A lone tyrosine, the only aromatic residue at the site, lay in a loop of the target, a rhodanese domain-containing protein from Alexandrium. Around it, helices and loops presented aliphatic side chains, exposed backbone and a mixture of charges. The binder was an antibody Fv, whose residues are labelled heavy or light here and numbered sequentially along each chain; residues with neither label belong to the target. All structures and effects on binding were computed, not measured, and are at best reasonable guesses.

The target sequence was: MVAFQESVKWDDGFEGLFGKEGLVLLDVRNPGEVEEKPHDDSVNVPCKMGDDPSEVMKAAIDDGKIPSDVNAPIIVFCAVGGRSARAVEALRGLGYKQVMNGGGADGVKKAKAAQP

The starting design was: VH: DVQLQESGPSLVKPSQTLSLTCSVTGDSVTSRNWSWIRKFPGNRLEYMGYVTDKGSTKYNPSLKSRISITRDTSKNQYYLDLNSVTTEDTATYYCANKSGRYWGQGTLVTVSA VL: DIVLTQSPATLSVTPGNSVSLSCRASQSVGKMLHWYQQKSHESPRLLIKFVSDLLSGIPSRFSGSGSGTDFTLSINSVETEDFGMYFCQQKGLFPFTFGGGTKLEIK

Backbone model:
Amino acid sequence: MVAFQESVKWDDGFEGLFGKEGLVLLDVRNPGEVEEKPHDDSVNVPCKMGDDPSEVMKAAIDDGKIPSDVNAPIIVFCAVGGRSARAVEALRGLGYKQVMNGGGADGVKKAKAAQP
Amino acid sequence: DVQLQESGPSLVKPSQTLSLTCSVTGDSVTSRNWSWIRKFPGNRLEYMGYVTDKGSTKYNPSLKSRISITRDTSKNQYYLDLNSVTTEDTATYYCANKSGRYWGQGTLVTVSA
Amino acid sequence: DIVLTQSPATLSVTPGNSVSLSCRASQSVGKMLHWYQQKSHESPRLLIKFVSDLLSGIPSRFSGSGSGTDFTLSINSVETEDFGMYFCQQKGLFPFTFGGGTKLEIK
Repeated sequence: MVAFQESVKWDDGFEGLFGKEGLVLLDVRNPGEVEEKPHDDSVNVPCKMGDDPSEVMKAAIDDGKIPSDVNAPIIVFCAVGGRSARAVEALRGLGYKQVMNGGGADGVKKAKAAQP
Repeated sequence: DVQLQESGPSLVKPSQTLSLTCSVTGDSVTSRNWSWIRKFPGNRLEYMGYVTDKGSTKYNPSLKSRISITRDTSKNQYYLDLNSVTTEDTATYYCANKSGRYWGQGTLVTVSA
Repeated sequence: DIVLTQSPATLSVTPGNSVSLSCRASQSVGKMLHWYQQKSHESPRLLIKFVSDLLSGIPSRFSGSGSGTDFTLSINSVETEDFGMYFCQQKGLFPFTFGGGTKLEIK
């Protein structure tokens, strides 16, 4: 049994993206974390603290894992919100206009389940 | 070593459907997103649309109800169908992966009575 | 649709000189701006992705800069194999669009 893990960093109002067409749930956790605590309907693009997040995001865009449309709504999350904050900064630097830090995977899963 | 090759007719009559095939070697048609792009006389390029690794499509609104992009995973091919062509559809047609790294050689299609 | 305006339409240069090619977008495309070269009777060749990232095998005399709406492709010390058409492409908003091209020709 894996306990609920509270977010330590997030963007207020990220929940507003759940109603948007084409929303991408971007999971930047390591594969082992995803295996232990899966997150349905998400795309996993691991982005470790030691990585260059801009290069990781560019590679994922190039591979088609992240849409290249700068208006695509994206919620980025990791275990607690630290790695996802770095990924959000990188995506904003690439020109994405609707990208927000959802914080931790547990918080995002809870917020998604609360949607109508 | 991904390679793409267009094939199909070089001459199509107005009002007919233009049908082209892209044969993919060195990768699976289900592993990437694949595009059709055309170049008109006068060097104007137009992005026509793409099909994703999951089979979803997205089409340039300028081509809306006339365009269809499909694929056949058993033949490792994807296809362009463009309905109701006019002389303004005369162009060199390219298949390419969506990133633009791999392109076919291009095939000139002339639409003429 | 986002319009990409390339200038100049034709650029005549003596080999060994340096040039800059302009691409301007009608609205911001972020860093989703890519550059292609197309020589006569060839397919387009991707040179630069994401404004400034050279593809493997592209000579270092090519470079790119810009963001948002204004972008530049620079070629230091043009070589004879560089003559041909250059197109910018945006992938920031669908449909993806190309510029009208700049023809680089020998002076």

In the starting model, the light chain made the interface. Light Met32 rested against the target's Val70, Leu94 and Tyr96, and light Phe50 against Lys58 and Ile61. Light Lys49 and light Asp53 formed salt bridges with Asp62 and Lys58, respectively. Hydrogen bonds ran from the backbone of light Lys31 to Leu94, of light Lys91 to Ser68, and of light Gly92 to Val70. Each trial was built on and compared with the best design so far, termed the template.

The first trial, light K91R, gave a binder predicted to be on par with the template. Arginine kept both the positive charge and the backbone hydrogen bond to target Ser68, a bond that need not depend on the side chain. Lysine was retained.

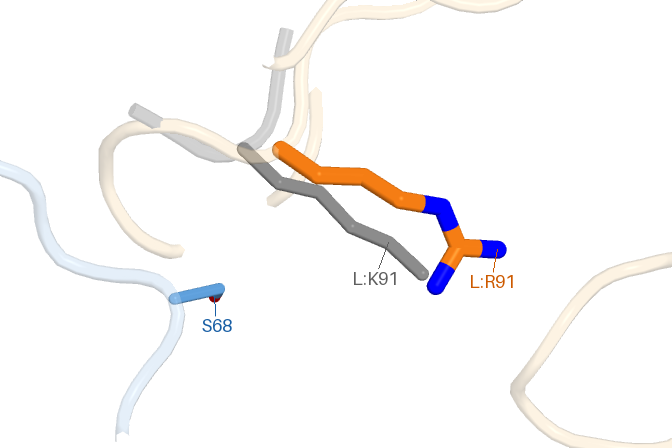
Light K91R is shown beside target Ser68, with the old side chain in gray, the new one in orange and the target in blue. Only one of the repeated predictions is pictured each time, with dashes for its possible hydrogen bonds; the description keeps to bonds found in a majority of the models.

When light V29L was introduced, the predicted result was looser binding. In the first light-chain loop, valine had only grazed target Val70, and leucine only grazed Leu94. These marginal contacts did not explain the loss, although the longer side chain may have disturbed the loop. The substitution was dropped.

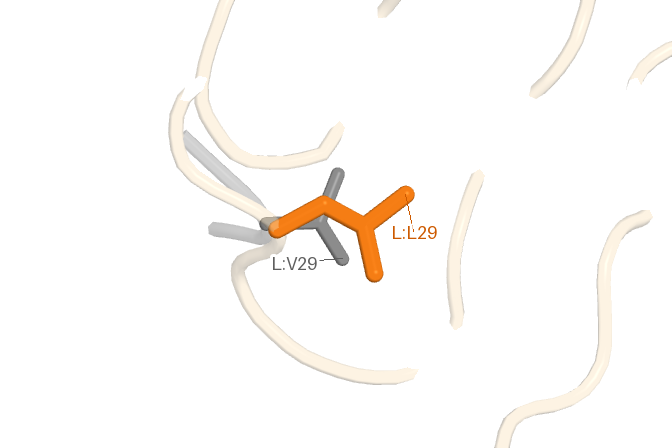
Light V29L is shown with no target residue near enough to be drawn.

Carrying light F50H and light F96Y, the binder formed a modelled interaction weaker than that of the template. Light His50 stayed against target Lys58 and gained a hydrogen bond to Asp62, but lost the packing on Ile61. Light Tyr96 hydrogen-bonded to Ser68, which phenylalanine had scarcely reached, while light Met32 shifted from the target's Val70 and Tyr96 to Ile61. The new polar bonds apparently did not repay the disrupted hydrophobic packing, and neither substitution was kept.

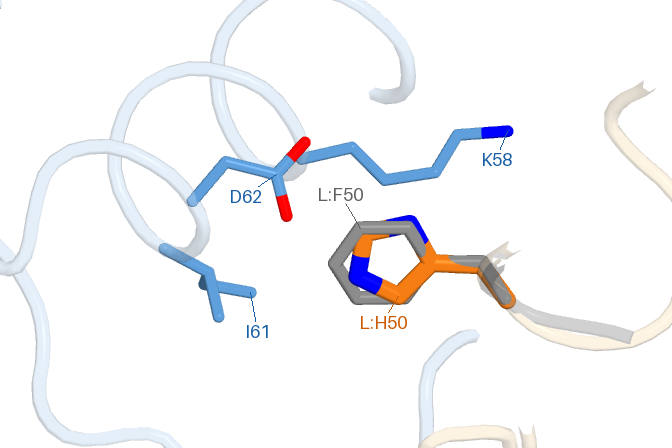
Light F50H is shown with target Lys58, Ile61 and Asp62.

The model suggested that light G30R with light L93E left affinity far lower than before. Light Gly30 had lain at the fringe of target Leu94 and Gly95, and light Leu93 at the fringe of Asp69 and Asn71. The variant could not be placed reliably on the target. Arginine may have crowded its loop, or glutamate may have been repelled by Asp69, but the two effects could not be separated. The template stood.

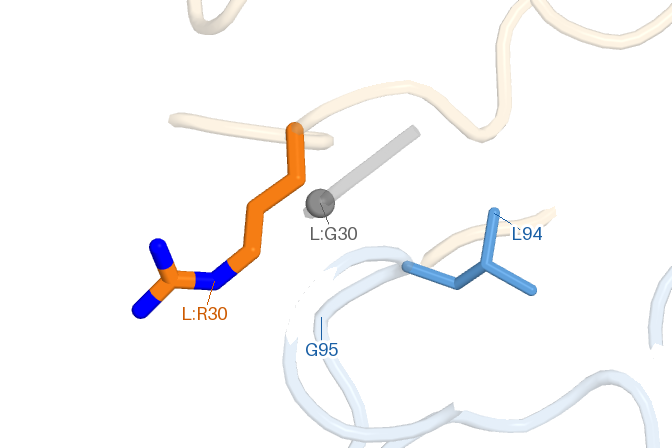
Light G30R is shown with target Leu94 and Gly95.

Heavy N33P with light G92S gave a binder predicted to be looser than the template. The faint contact of heavy residue 33 moved from target Gly64 to Asp63. Light Ser92 bonded to the backbone of Asp69, whereas glycine had bonded to that of Val70. This slip in backbone pairing could have been costly, as could the rigidity of proline, and both substitutions were discarded.

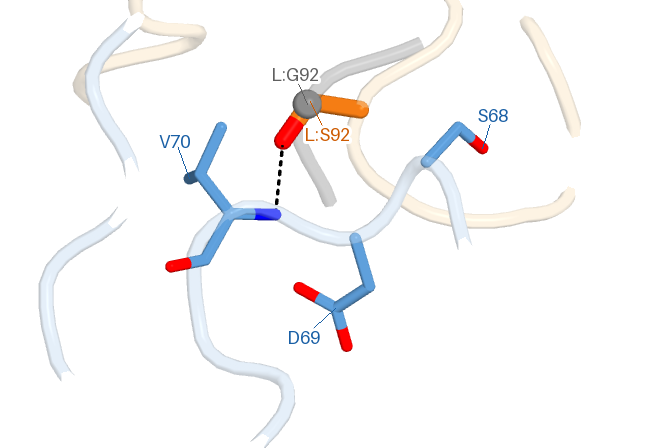
Light G92S is shown with target Ser68, Asp69 and Val70.

When heavy S99A and light G92P were introduced, much looser binding was predicted, and no dependable arrangement of the complex emerged. Heavy Ser99 had only brushed target Asp62, while light Gly92 had paired with the backbone of Val70. Proline restricts the backbone and lacks an amide hydrogen, which made it the likelier cause, though it was not tested alone. The template was unchanged.

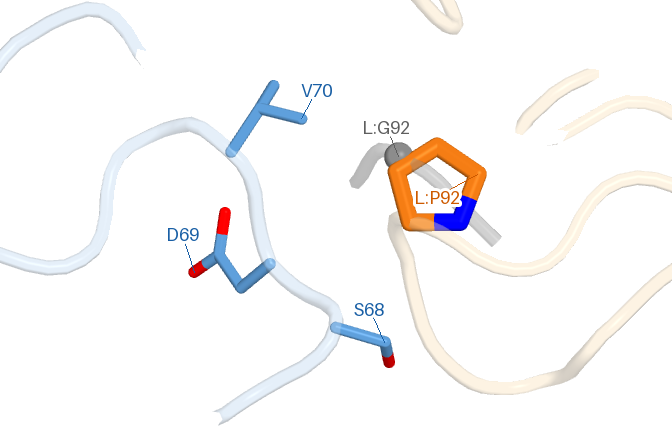
Light G92P is shown with target Ser68, Asp69 and Val70.

With light M32F and light G92A, the binder formed a computed interaction weaker than the template's. Light Phe32 kept methionine's contacts with the target's Val70, Leu94 and Tyr96 and added Ile61. Light Ala92 preserved the backbone bond to Val70 and also packed against it. The contacts therefore did not account for the decline; a rigid ring may have fitted less comfortably than a flexible chain. The pair was set aside.

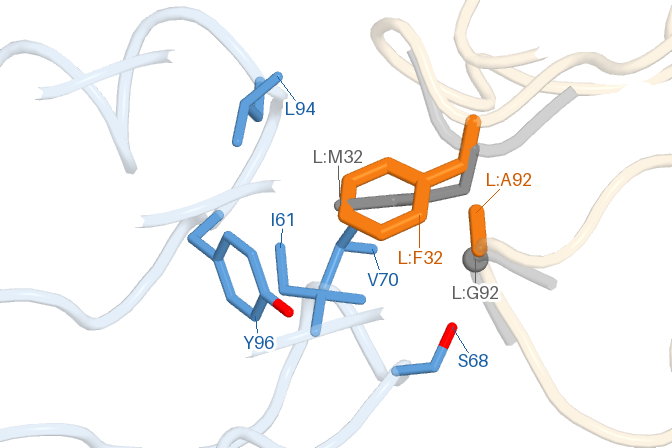
Light M32F and light G92A are shown with target Ile61, Ser68, Val70, Leu94 and Tyr96.

The model suggested that light L93G left affinity higher than before. Leucine had made only glancing contact with target Asp69 and Asn71, and glycine made no lasting contact at all, so no new interaction explained the gain. Perhaps glycine removed unproductive bulk or let the third light-chain loop relax against the target. This variant became the template.

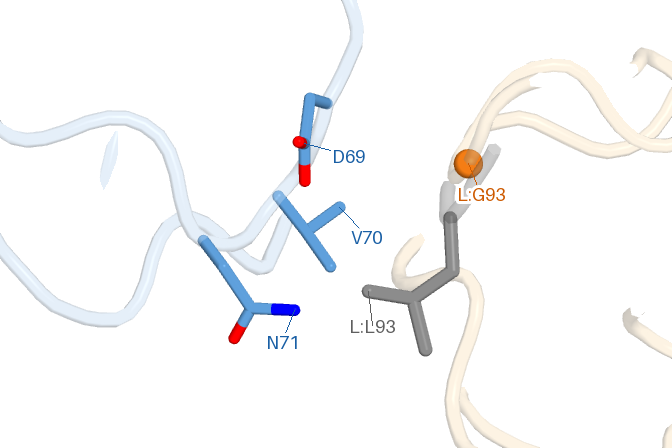
Light L93G is shown with target Asp69, Val70 and Asn71.

Light F50L yielded a binder predicted to be far looser than the template. Phenylalanine had covered Lys58 and Ile61 on a target helix, whereas the leucine variant had no reliable binding position. Since leucine is also hydrophobic, the result suggested a need for the broad, flat face of a six-membered ring, which can span an isoleucine and the aliphatic stem of a lysine. Phenylalanine was retained.

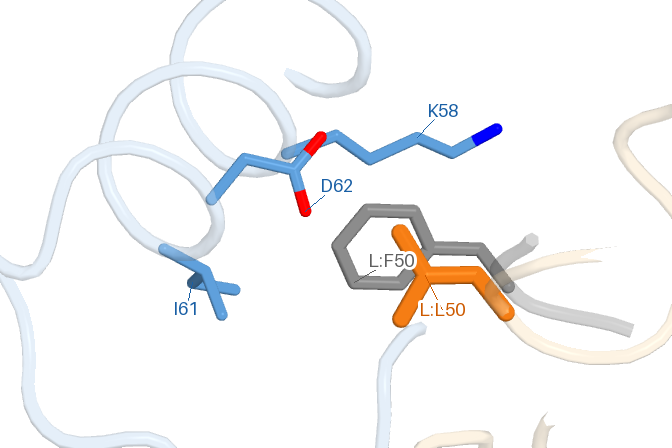
Light F50L is shown with target Lys58, Ile61 and Asp62.

When light M32L and light F96W were introduced, the prediction was tighter binding. In the template, light Met32 had lain against the target's Ile61, Val70 and Tyr96; leucine kept the latter two and exchanged Ile61 for Ser68. Light Trp96 packed against Ser68 and hydrogen-bonded to its backbone, where phenylalanine had hardly made contact. Elsewhere, heavy Asn33 gained a bond to the backbone of Asp63, and light Lys91 lost its bond to Ser68. The larger indole, with its hydrogen-bond donor, plausibly suited this exposed loop, but the gain belonged to the pair. Both were carried forward.

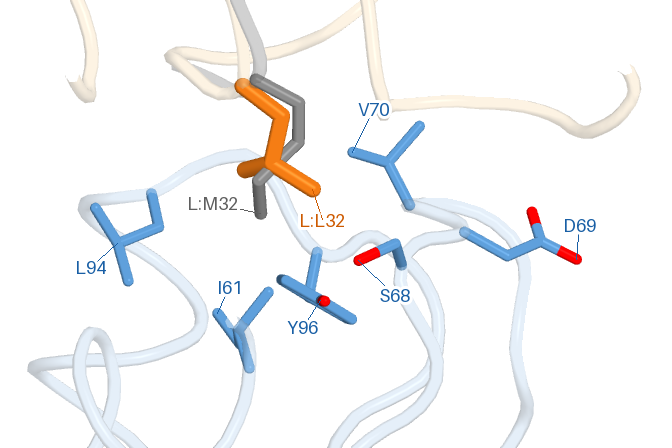
Light M32L is shown with target Ile61, Ser68, Asp69, Val70, Leu94 and Tyr96.

Carrying heavy N33F and light K91H, the binder formed a modelled interaction stronger than that of the template. Heavy Phe33 gave up the bond to target Asp63 and lay against Gly64, whose lack of a side chain allows a ring to approach closely. Light His91 packed against Ser68, where lysine had by then only skimmed Ser68 and Asp69. In addition, heavy Lys98 gained hydrogen bonds to Ser68 and the backbone of Ile61, and heavy Ser99 settled against Asp62. Together the substitutions appeared to draw the heavy chain further into the interface, and both entered the template.

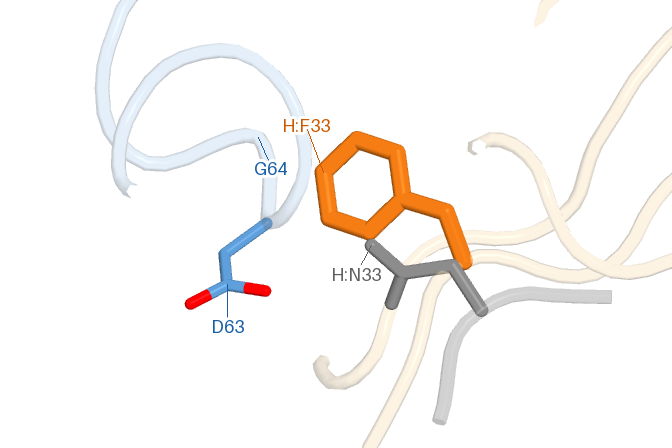
Heavy N33F is shown with target Asp63 and Gly64.

The model suggested that light G92A, now made alone, left affinity about where it was. The backbone bond to target Val70 survived and the methyl group packed against that residue, while light Leu32 moved from Ser68 and Val70 to Leu94. Gains and losses seemed to cancel, and glycine stayed. This tolerance pointed to light M32F as the cause of the earlier paired decline, although the template had since changed.

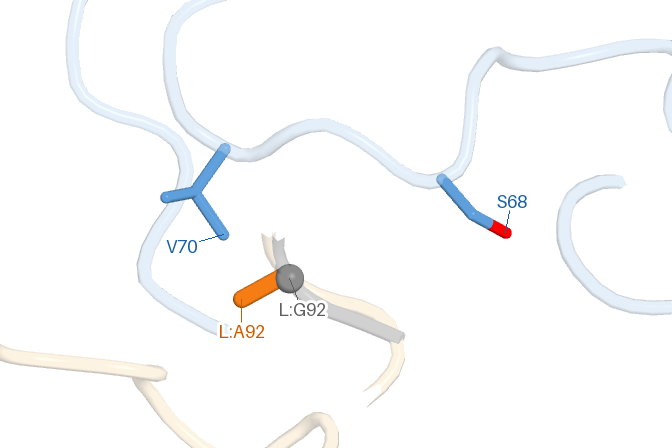
Light G92A is shown with target Ser68 and Val70.

Light G93Q produced a binder expected to be on par with the template. Glycine had lain just within reach of target Ser68 and Asp69, and glutamine was equally peripheral to Ser68 and Asn71. Because a long polar side chain was tolerated, the earlier gain here probably owed more to removing leucine than to any special flexibility of glycine. The template kept glycine.

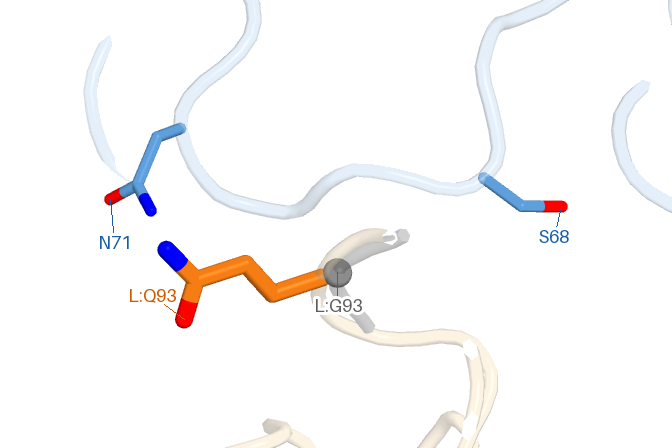
Light G93Q is shown with target Ser68 and Asn71.

When light K49T and light F50Y were introduced, predicted binding held steady. Threonine at the framework position lost the salt bridge to target Asp62 and found no stable partner. Light Tyr50 preserved the ring's packing against Lys58, Ile61 and Asp62, and added hydrogen bonds to Asp62 and the backbone of Lys58. The hydroxyl may have compensated for the missing charge pair, but neither substitution was examined alone, and neither was adopted.

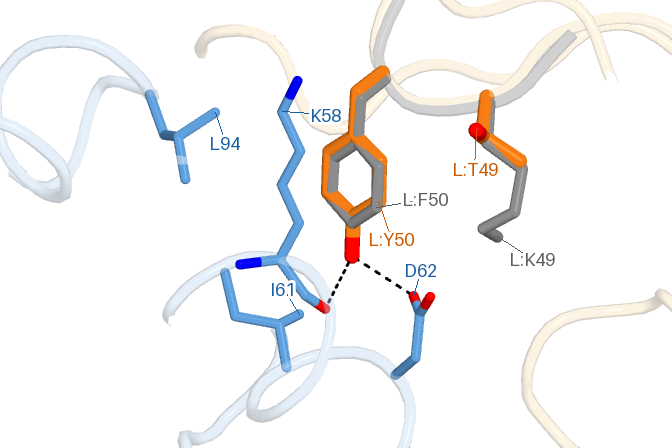
Light F50Y and light K49T are shown with target Lys58, Ile61, Asp62 and Leu94.

With light G92R and light W96S, the binder's computed interaction was far weaker than the template's. Light Gly92 had paired with the backbone of target Val70, and light Trp96 had held Ser68, but the variant gave no trustworthy complex. Arginine may have been too large for so close an approach and serine too short to replace the indole, loosening the hold on the same target loop. Both were rejected.

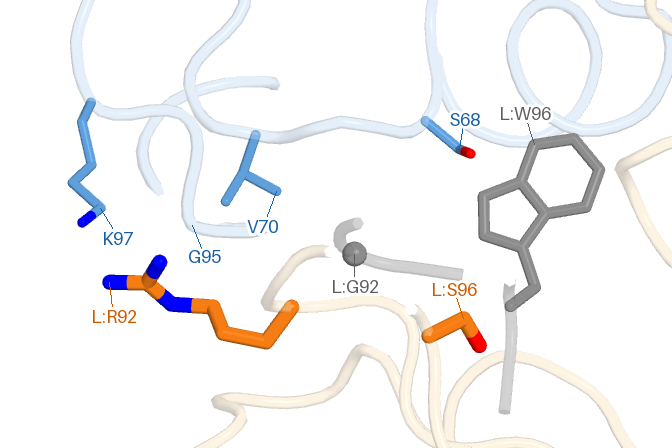
Light G92R and light W96S are shown with target Ser68, Val70, Gly95 and Lys97.

The model suggested that light W96H left affinity lower than before. Histidine lost tryptophan's packing on target Ser68 and the hydrogen bond to its backbone, and light Leu32 also came away from that serine. Histidine can donate a hydrogen bond, but its smaller ring presumably could not carry the donor far enough. Tryptophan remained.

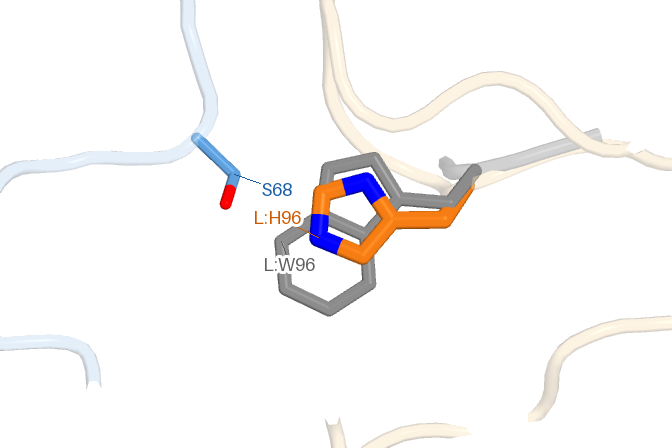
Light W96H is shown with target Ser68.

Light W96L gave a binder predicted to be looser than the template. Leucine scarcely reached target Ser68, and its side chain offered no donor. Light Leu32 traded Ser68 for Leu94, and heavy Lys98 lost its bond to the backbone of Ile61. Hydrophobicity alone thus seemed insufficient, and the indole may also have helped to position its neighbours. The substitution was not kept.

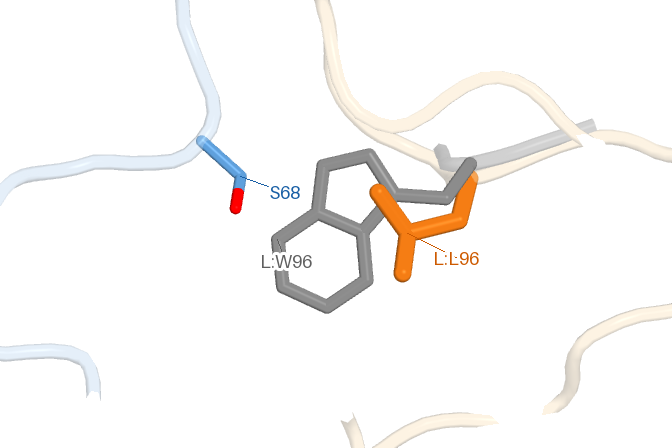
Light W96L is shown with target Ser68.

When light D53W and light H91V were introduced, much looser binding was predicted. Light Trp53 removed a like-charge approach to target Glu55, but replaced the salt bridge to Lys58 with simple packing. Light Val91 only brushed Ser68 and Asp69, where histidine had rested against the serine. Heavy Ser99 and light Phe50 both lost their packing on Asp62, although light Leu32 gained Leu94. The hold on both helix and loop appeared to suffer, with neither substitution isolated as the cause, and the template stood.

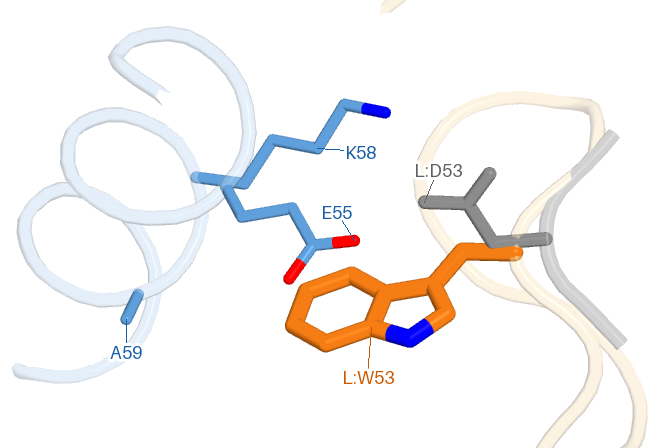
Light D53W is shown with target Glu55, Lys58 and Ala59.

The best design overall carried heavy N33F together with light M32L, K91H, L93G and F96W. It was predicted to bind far better than the starting design, through a confidently modelled interface.

Its sequence was: VH: DVQLQESGPSLVKPSQTLSLTCSVTGDSVTSRFWSWIRKFPGNRLEYMGYVTDKGSTKYNPSLKSRISITRDTSKNQYYLDLNSVTTEDTATYYCANKSGRYWGQGTLVTVSA VL: DIVLTQSPATLSVTPGNSVSLSCRASQSVGKLLHWYQQKSHESPRLLIKFVSDLLSGIPSRFSGSGSGTDFTLSINSVETEDFGMYFCQQHGGFPWTFGGGTKLEIK

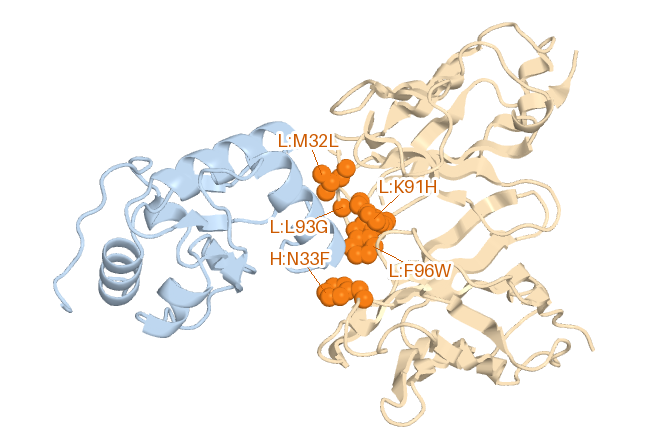
The whole final complex is shown with the target in pale blue, the binder in pale orange and the side chains that differ from the start as orange spheres.

Taken together, the predictions favored a binder that held both the target helix bearing Lys58, Ile61 and Asp62 and the loop bearing Ser68 and Val70. The clearest preferences, supported by single substitutions, were for phenylalanine at light 50 against the helix and tryptophan at light 96 against Ser68; tyrosine also served at light 50 alongside light K49T. Paired substitutions favored leucine at light 32 against the target's Val70 and Tyr96, histidine at light 91 against Ser68, and phenylalanine at heavy 33 over Gly64. Light 92 accepted glycine or alanine, which preserved backbone pairing with Val70, and light 93 did better with glycine or glutamine than with leucine. The salt bridges of light Lys49 and light Asp53, the backbone bond of light Lys31, and the contacts of heavy Lys98 and heavy Ser99 completed the interface.

The predictions disfavored smaller side chains at light 50 and light 96, and leucine at light 29. With less certainty, because they appeared only in pairs, they also disfavored serine, proline or arginine at light 92, phenylalanine at light 32, arginine at light 30 with glutamate at light 93, and tryptophan at light 53 with valine at light 91. Additional contacts did not by themselves improve predicted binding, which seemed to depend more on side chains that fitted the helix and loop while leaving the backbone pairing intact.